The target is a bacterial thioesterase of the PaaI family. Its binding site is a stretch of β-sheet with adjoining loops, where nonpolar side chains lie among polar and charged ones.

Target sequence: MTNLNPEFIKSIGAKVNNSPFYELTSIKLKEIAWGECIMEVIVQQKHLQPYGMVHGGVFASLVDAAAYWAVFTQIDDEAKMITVEIKVNYLAPASTGRLIAKGKSIKVGRTLCLGEVAIENGEGKILAHGTATMMVLPDLEIEGDFDLPSKRIQPRKPDHTL

The binder is a 74-residue minibinder with this starting sequence: LEEIVAEIYRQAYAVLEEEGADPASVQMQLYIDKDDNEIILLVTFLTAEGLNLLILRRNADISDEISIELRKLD

In silico complex, binder last:
């Protein structure tokens, strides 16, 4: 069983939840583990389209975010990754309450990464489902990248004193 | 390559028939990852019970077998 470094969990949670887009949208990273995450939106007036239902863009943002951070736990510490494509199936409307996005990795390769997201309301009803295609780009410099602790607890170094 | 892709599709259609998939709902995405020597087929489909994600994959570095995972999203 692969466990994330607790210091990484604390640091990524703070960085993600205090970043501009997640502040704007009120998307929160609630839990993160090896290849998984839970993100949440508490529906507010700003999330509603003109007819009073949660805008499809909110669901799409949750698919994009939850797939990314789930896969992010499993790419190498220094790897850079971008999203190429998402697909969203809009299955039921929402107008109030919580939107709970459960992200899971499908594949974390040297180049190709795939993630899946299921979005439920507070009663466990599925509202949307999506997948994301992401790519690791070894020469990409991402402005605004930040230092994070290692994702995994490093094994103890071999004894080199002898 | 053509033989393993054909077999992956054949096994996908067998699962779709067994699960009673609505044919009009079936969407498939094929990924051929040469860097990892892996082929993945993602299939989404509806049944009377809801949405399903079917994942078929073969990683030649691990096995010649096609692994199949079905996730029911109800």
């Amino acid at each position: 069983m692969t466990n994330l470094n607790p210091e990484f969990i604390k640091s990524i949670g703070a960085k993600v939840n205090n970043s501009p887009f997640y502040e704007l949208t009120s998307i929160k990273l609630k839990e993160i583990a090896w290849g998984e995450c839970i993100m949440e939106v508490i529906v507010q007036q700003k999330h509603l389209q003109p007819y009073g239902m949660v805008h499809g863009g909110v669901f799409a943002s949750l698919v994009d975010a939850a797939a990314y951070w789930a896969v992010f736990t499993q790419i190498d510490d220094e790897a850079k990754m971008i999203t190429v494509e998402i697909k969203v199936n809009y299955l039921a409307p929402a107008s109030t309450g919580r939107l709970i996005a459960k992200g899971k990795s499908i594949k974390v390769g040297r180049t190709l990464c795939l993630g899946e997201v299921a979005i439920e309301n507070g009663e466990g009803k599925i509202l949307a489902h999506g997948t994301a295609t992401m790519m690791v780009l070894p020469d990409l410099e991402i402005e605004g990248d930040f230092d994070l602790p290692s994702k995994r607890i490093q094994p103890r170094k071999p004894d080199h004193t002898l | 390559l053509e033989e393993i892709v054909a077999e992956i599709y054949r096994q996908a259609y067998a699962v779709l028939e067994e699960e009673g998939a609505d044919p009009a709902s079936v969407q498939m995405q094929l990924y051929i990852d040469k860097d990892d020597n892996e082929i993945i087929l993602l299939v989404t489909f509806l049944t009377a019970e809801g949405l399903n994600l079917l994942i078929l994959r073969r990683n030649a570095d691990i096995s010649d077998e096609i692994s199949i995972e079905l996730r029911k999203l109800d």

Every structure and every effect on binding described here comes from computation, and none from measurement.

The binder presents four strands to the site. Its Y31, I40, L42 and I55 cover a nonpolar patch formed by target I106, L112 and L114, while its acidic D33, D36 and E38 surround target K107. Binder L51, L53 and L73 gather around target H129. Each candidate is made from the current lead, the best design so far, which at first is the starting design.

The first candidate, I40->Q, is predicted to bind far worse. On the binder's second strand, isoleucine rests against target L114 and K107, whose long hydrocarbon stem can serve as a packing surface. Glutamine would put a polar amide there, a plausible cost, but the variant cannot be placed reliably on the target, so its contacts are unknown. I40 stays.

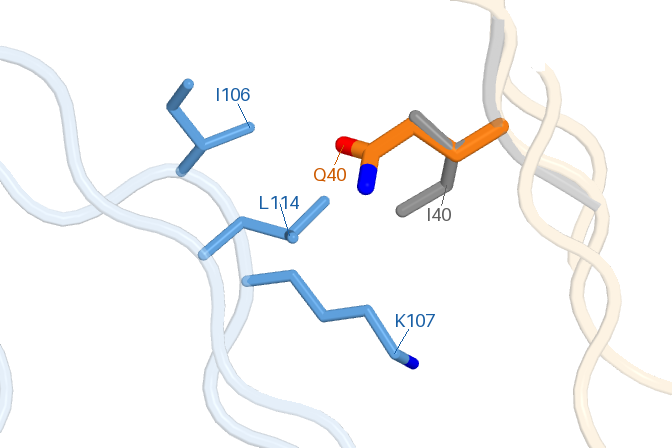
I40->Q, laid onto the earlier design's pose near target I106, K107 and L114, with the old side chain gray, the new one orange and target residues blue. The close-ups each come from a single predicted structure, whose polar contacts are dashed; the text follows the consensus of the predictions, so the two can differ.

L51->F, on the third strand, is expected to enhance affinity greatly. Leucine contacts target L91 and H129, and phenylalanine keeps both while extending to N89. The ring probably covers this part of the site more completely. Elsewhere, binder R71 no longer sits close to the like-charged target K104, which may also help. This candidate becomes the current lead.

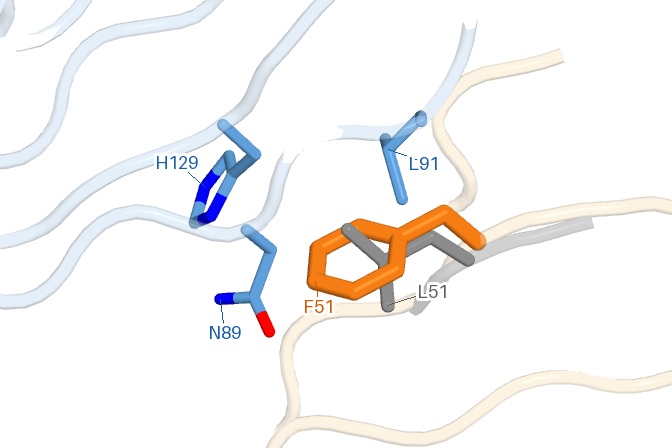
L51->F beside target N89, L91 and H129.

For E38->W, the predicted effect is strongly negative. This second-strand glutamate forms a salt bridge with target K107, whereas tryptophan can lie against the lysine but offers no opposite charge. Binder Y31 also loses its packing against target T133, and binder R71 comes near target K104 again while gaining packing on E116. The missing charge pair is the most direct explanation, and the edit is dropped.

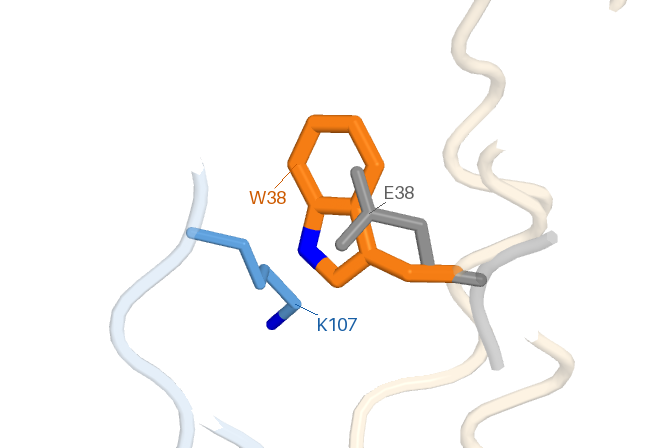
E38->W next to target K107.

With F51->A, the design is less likely to bind, by the model. Where the ring spans target N89, L91 and H129, alanine's methyl group only grazes L91. The position appears to need enough bulk to reach across this surface, so the current lead keeps F51.

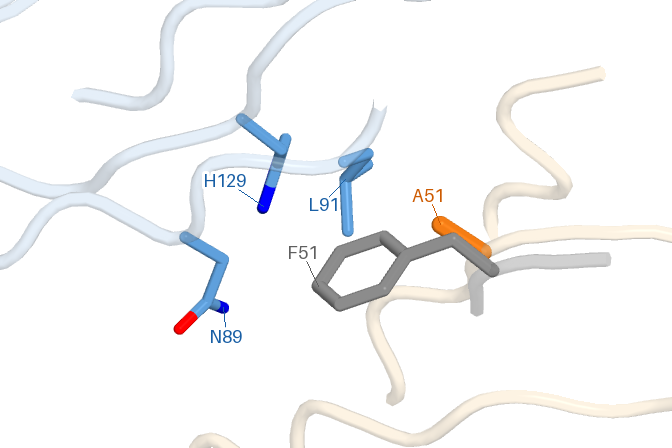
F51->A with target N89, L91 and H129.

The candidate carrying L42->H is predicted to bind much worse. In the current lead, this second-strand leucine touches target I106 and T131, and histidine retains only T131. A polar ring is presumably a poorer partner for the isoleucine. The change also spreads, as binder Y31 loses its hydrogen bond and packing with target T133. New contacts, including a hydrogen bond from binder Q27 to target N89, do not compensate, and L42 remains.

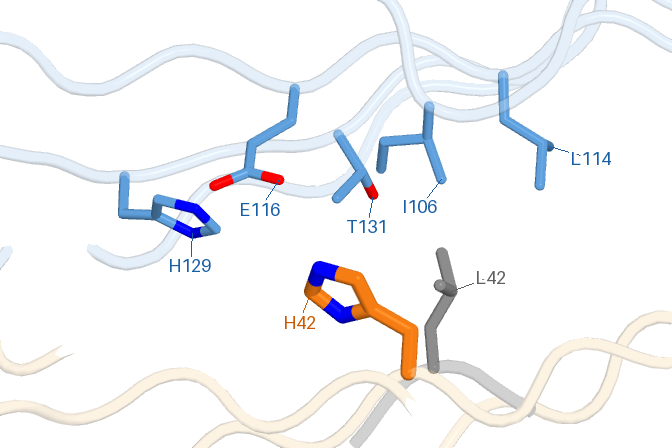
L42->H among target I106, L114, E116, H129 and T131.

Q27->E, on the first strand, leaves predicted binding about the same. A hydrogen bond to target K87 becomes a salt bridge with the same lysine, and binder D36 loses its contact with target G109. A charge pair need not beat a neutral hydrogen bond, since charged groups pay more to shed their water, and that trade may be even here. The current lead is unchanged.

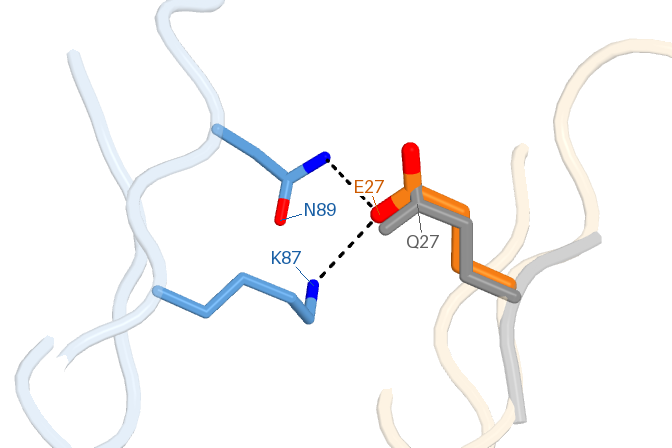
Q27->E near target K87 and N89.

I40->W is expected to reduce affinity. Tryptophan keeps the contact with target K107 but exchanges L114 for I106. Meanwhile binder L42 and I55 both come away from I106, and binder R57 loses its hydrogen bond to that residue's backbone. The large indole seems to displace its neighbours, a reminder to weigh a new contact against those it disturbs. Isoleucine is retained.

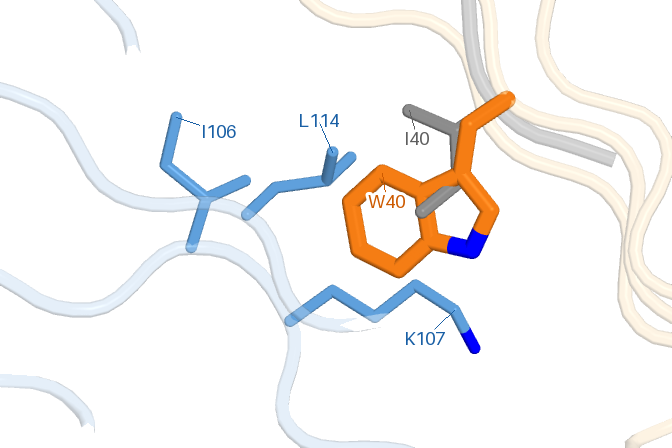
I40->W with target I106, K107 and L114.

The predicted effect of Y31->M is negative. From the first strand, tyrosine lies against target L112, L114 and T133, and also hydrogen-bonds to T133. Methionine preserves the leucine contacts but loses the threonine entirely. Tyrosine probably suits this border between nonpolar and polar surface because it has both a ring and a hydroxyl, and it stays in place.

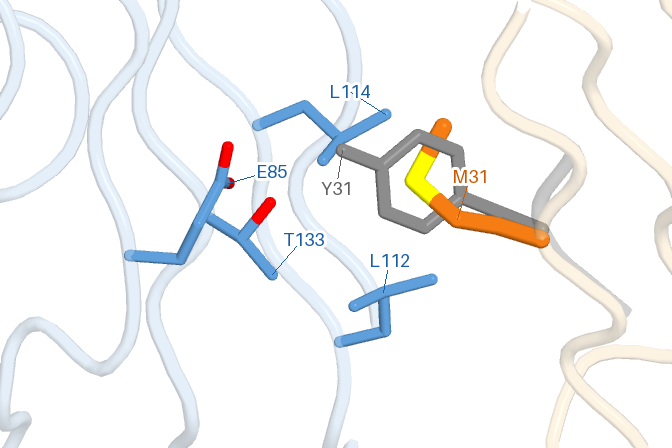
Y31->M beside target E85, L112, L114 and T133.

L73->Y, on the fourth strand, is predicted to bind better. Leucine reaches only target H129. Tyrosine keeps that contact, adds packing against A118 and I126, and forms a hydrogen bond with E116. The neighbouring binder D74 also gains a backbone-to-backbone hydrogen bond with target I126. The longer side chain, with its polar tip, apparently uses surface that leucine leaves uncovered. The current lead now carries F51 and Y73.

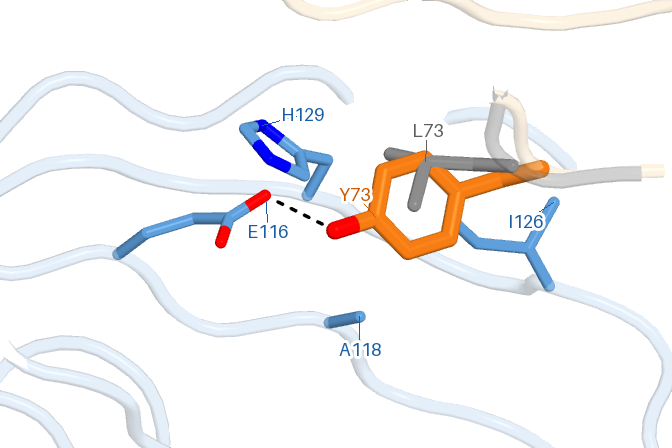
L73->Y with target E116, A118, I126 and H129.

Together, D35->E/L53->F make the design more likely to bind, by the model. In the binder's loop, E35 keeps the aspartate's backbone hydrogen bond to target R110 and its hydrogen bond to T111, and adds packing against R110. On the third strand, F53 keeps leucine's contacts with target E116 and H129 and also reaches I106 and T131. The backbone bond between binder D74 and target I126 is lost.

Each edit enlarges a side chain while preserving its acidic or nonpolar character, and each adds packing, so the gain cannot be assigned to either alone. Both pass into the current lead.

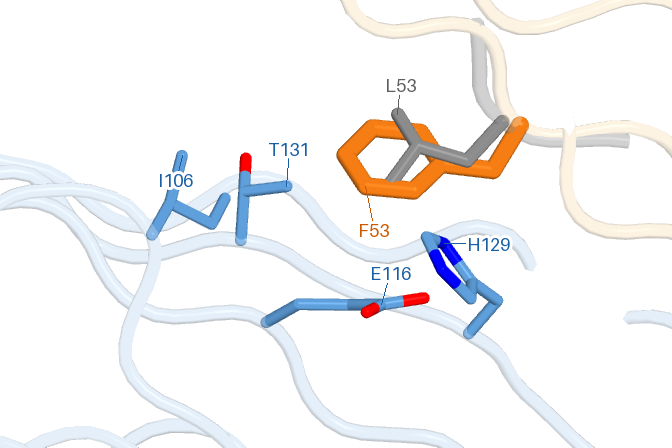
L53->F among target I106, E116, H129 and T131.

In this new background, E38->W is predicted to bind worse. The salt bridge to target K107 again gives way to simple packing. The nearby binder loop also loosens its hold on target R110, with E35 losing its packing and D36 its salt bridge and hydrogen bond. Agreement across both backgrounds suggests that an acid serves here better than a bulky aromatic group, and E38 is kept.

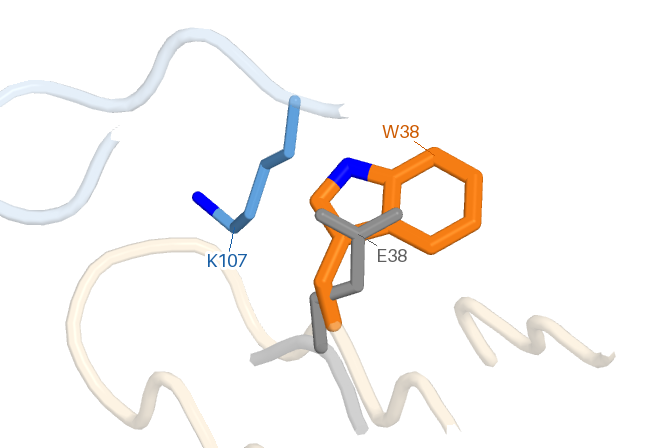
E38->W beside target K107.

L42->W is expected to reduce affinity. Tryptophan maintains leucine's contacts with target I106 and T131 and adds L114. It also relieves the close approach of binder R71 to target K104, which is present again in the current lead. These contacts do not explain the result, although so large a ring may fit with some strain. The edit is not adopted.

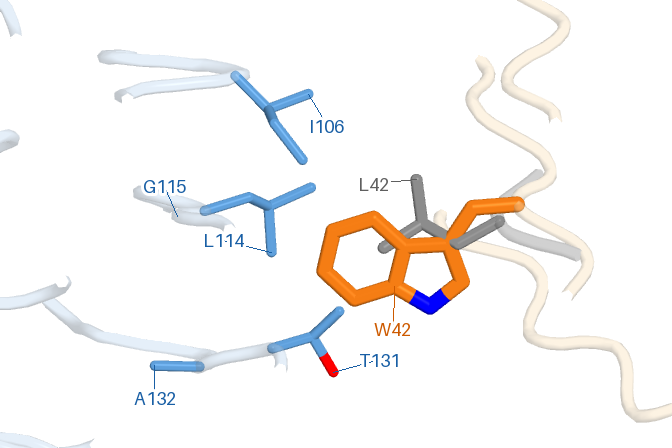
L42->W near target I106, L114, G115, T131 and A132.

For F53->A, the predicted effect is negative. Alanine still touches target H129 but gives up I106, E116 and T131, and binder Y73 loses its hydrogen bond to target E116. A new hydrogen bond from binder E35 to the backbone of target T111 does not make up the difference. F53 stays, and its bulk appears useful, though this comparison does not show how much it improves on leucine.

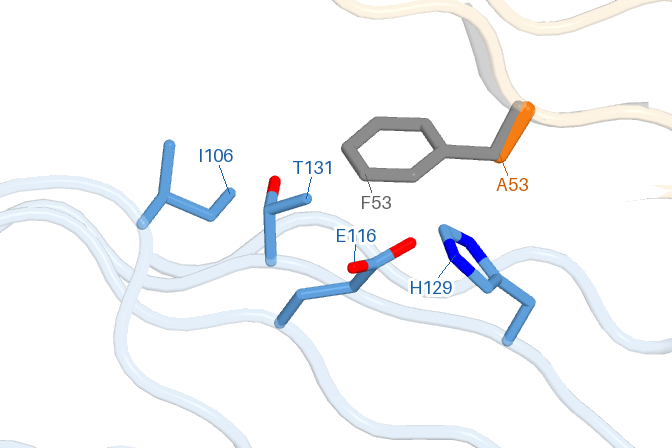
F53->A with target I106, E116, H129 and T131.

Applied to the current lead, Q27->E has an essentially neutral predicted effect. Glutamine now packs against target K87 as well as hydrogen-bonding to it, and glutamate keeps the packing while forming a salt bridge. Either polar partner seems acceptable to this lysine. Q27 is carried forward.

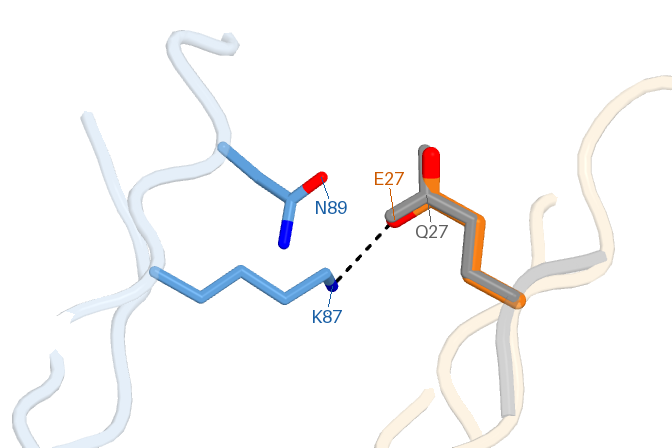
Q27->E alongside target K87 and N89.

The candidate with F51->I is predicted to bind about as well as the current lead. Isoleucine touches the same target residues, N89, L91 and H129, although binder Q27 loses its packing against target K87. An aromatic ring therefore seems unnecessary at position 51. Phenylalanine and isoleucine both reach N89, whereas leucine and alanine do not, which suggests that the surface covered is what matters. With no clear gain, F51 remains.

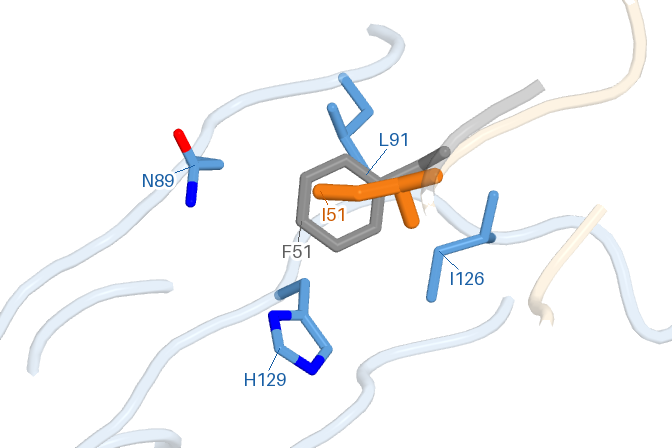
F51->I near target N89, L91, I126 and H129.

F53->R makes binding less likely, by the model. Arginine lies against target E116 and forms a salt bridge with it, but abandons I106, H129 and T131. Packing is also lost farther away, including that of binder Y31 on target T133 and binder I40 on target L114. A complementary charge appears to be a poor exchange for the ring's broad coverage, so F53 is retained.

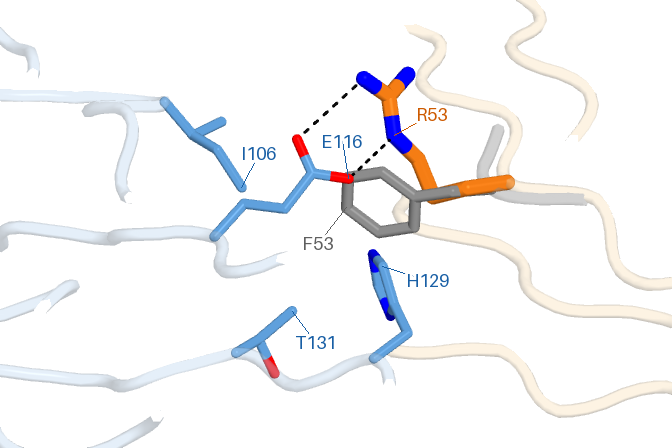
F53->R among target I106, E116, H129 and T131.

I40->E/R57->L is expected to reduce affinity sharply. Glutamate at position 40 touches target K107 without forming a salt bridge, and it loses L114. On the third strand, leucine cannot replace arginine's hydrogen bond to the backbone of target I106 and finds no lasting contact of its own. Binder E35 also loses its packing on target R110 and its hydrogen bond to T111. Either edit could contribute to the decline, and neither is kept.

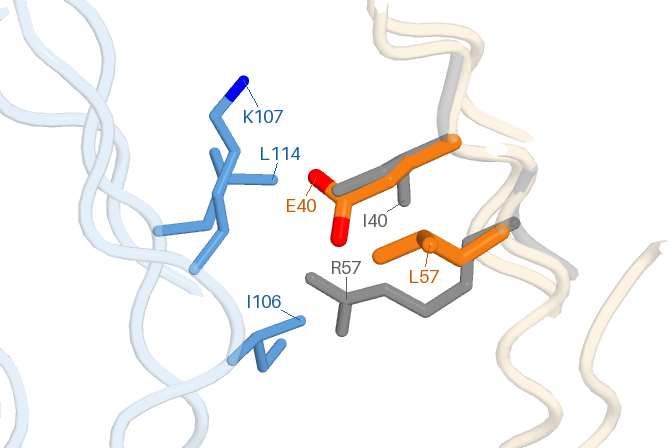
I40->E/R57->L with target I106, K107 and L114.

I40->Q, made on the current lead, is predicted to bind worse. This time the contacts can be read, and glutamine stays against target K107 but loses L114. The tryptophan and glutamate variants lose that same contact, which supports the inference that position 40 needs a compact nonpolar side chain able to meet L114. The current lead stands.

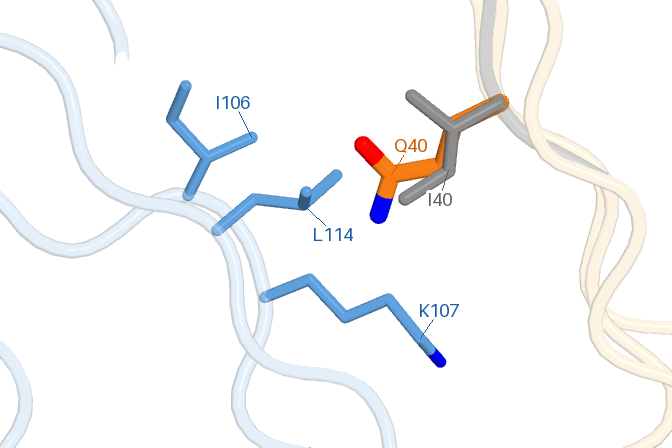
I40->Q beside target I106, K107 and L114.

The best design overall carries D35->E/L51->F/L53->F/L73->Y. It is predicted to bind far better than the starting design, and its interface is modelled with confidence.

Final sequence: LEEIVAEIYRQAYAVLEEEGADPASVQMQLYIDKEDNEIILLVTFLTAEGFNFLILRRNADISDEISIELRKYD

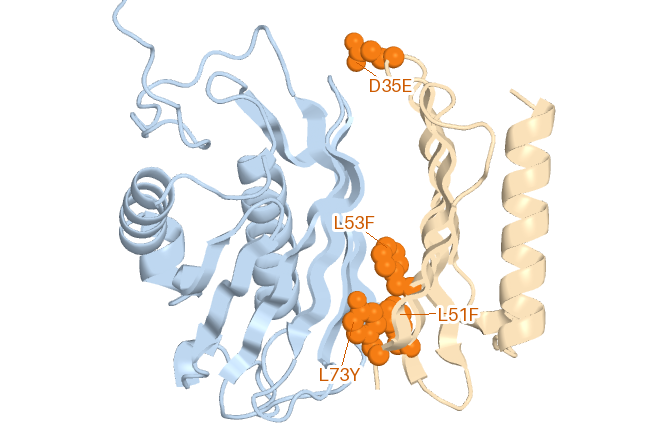
The whole final complex, with the target pale blue, the binder pale orange and the side chains that differ from the start shown as orange spheres.

Against this target, the predictions favor broad packing around target H129. Binder position 51 does best with a nonpolar side chain that reaches target N89 as well as L91, and phenylalanine and isoleucine serve about equally. At binder position 53, phenylalanine spans from target H129 to I106 and is preferred to alanine or arginine. Tyrosine is favored at binder positions 73 and 31, where it combines packing with a hydrogen bond to target E116 and T133, respectively.

Over target I106 and L114, the predictions favor the medium-sized aliphatic side chains of binder I40 and L42. Around target K107 and R110, the best design keeps an acidic cluster of D33, E35, D36 and E38, with the clearest evidence for E38. Binder position 27 accepts either glutamine or glutamate opposite target K87. The changes to avoid, by the model, are polar residues or tryptophan at binder positions 40 and 42, trading the acid at 38 for tryptophan, and cutting 51 or 53 down to alanine.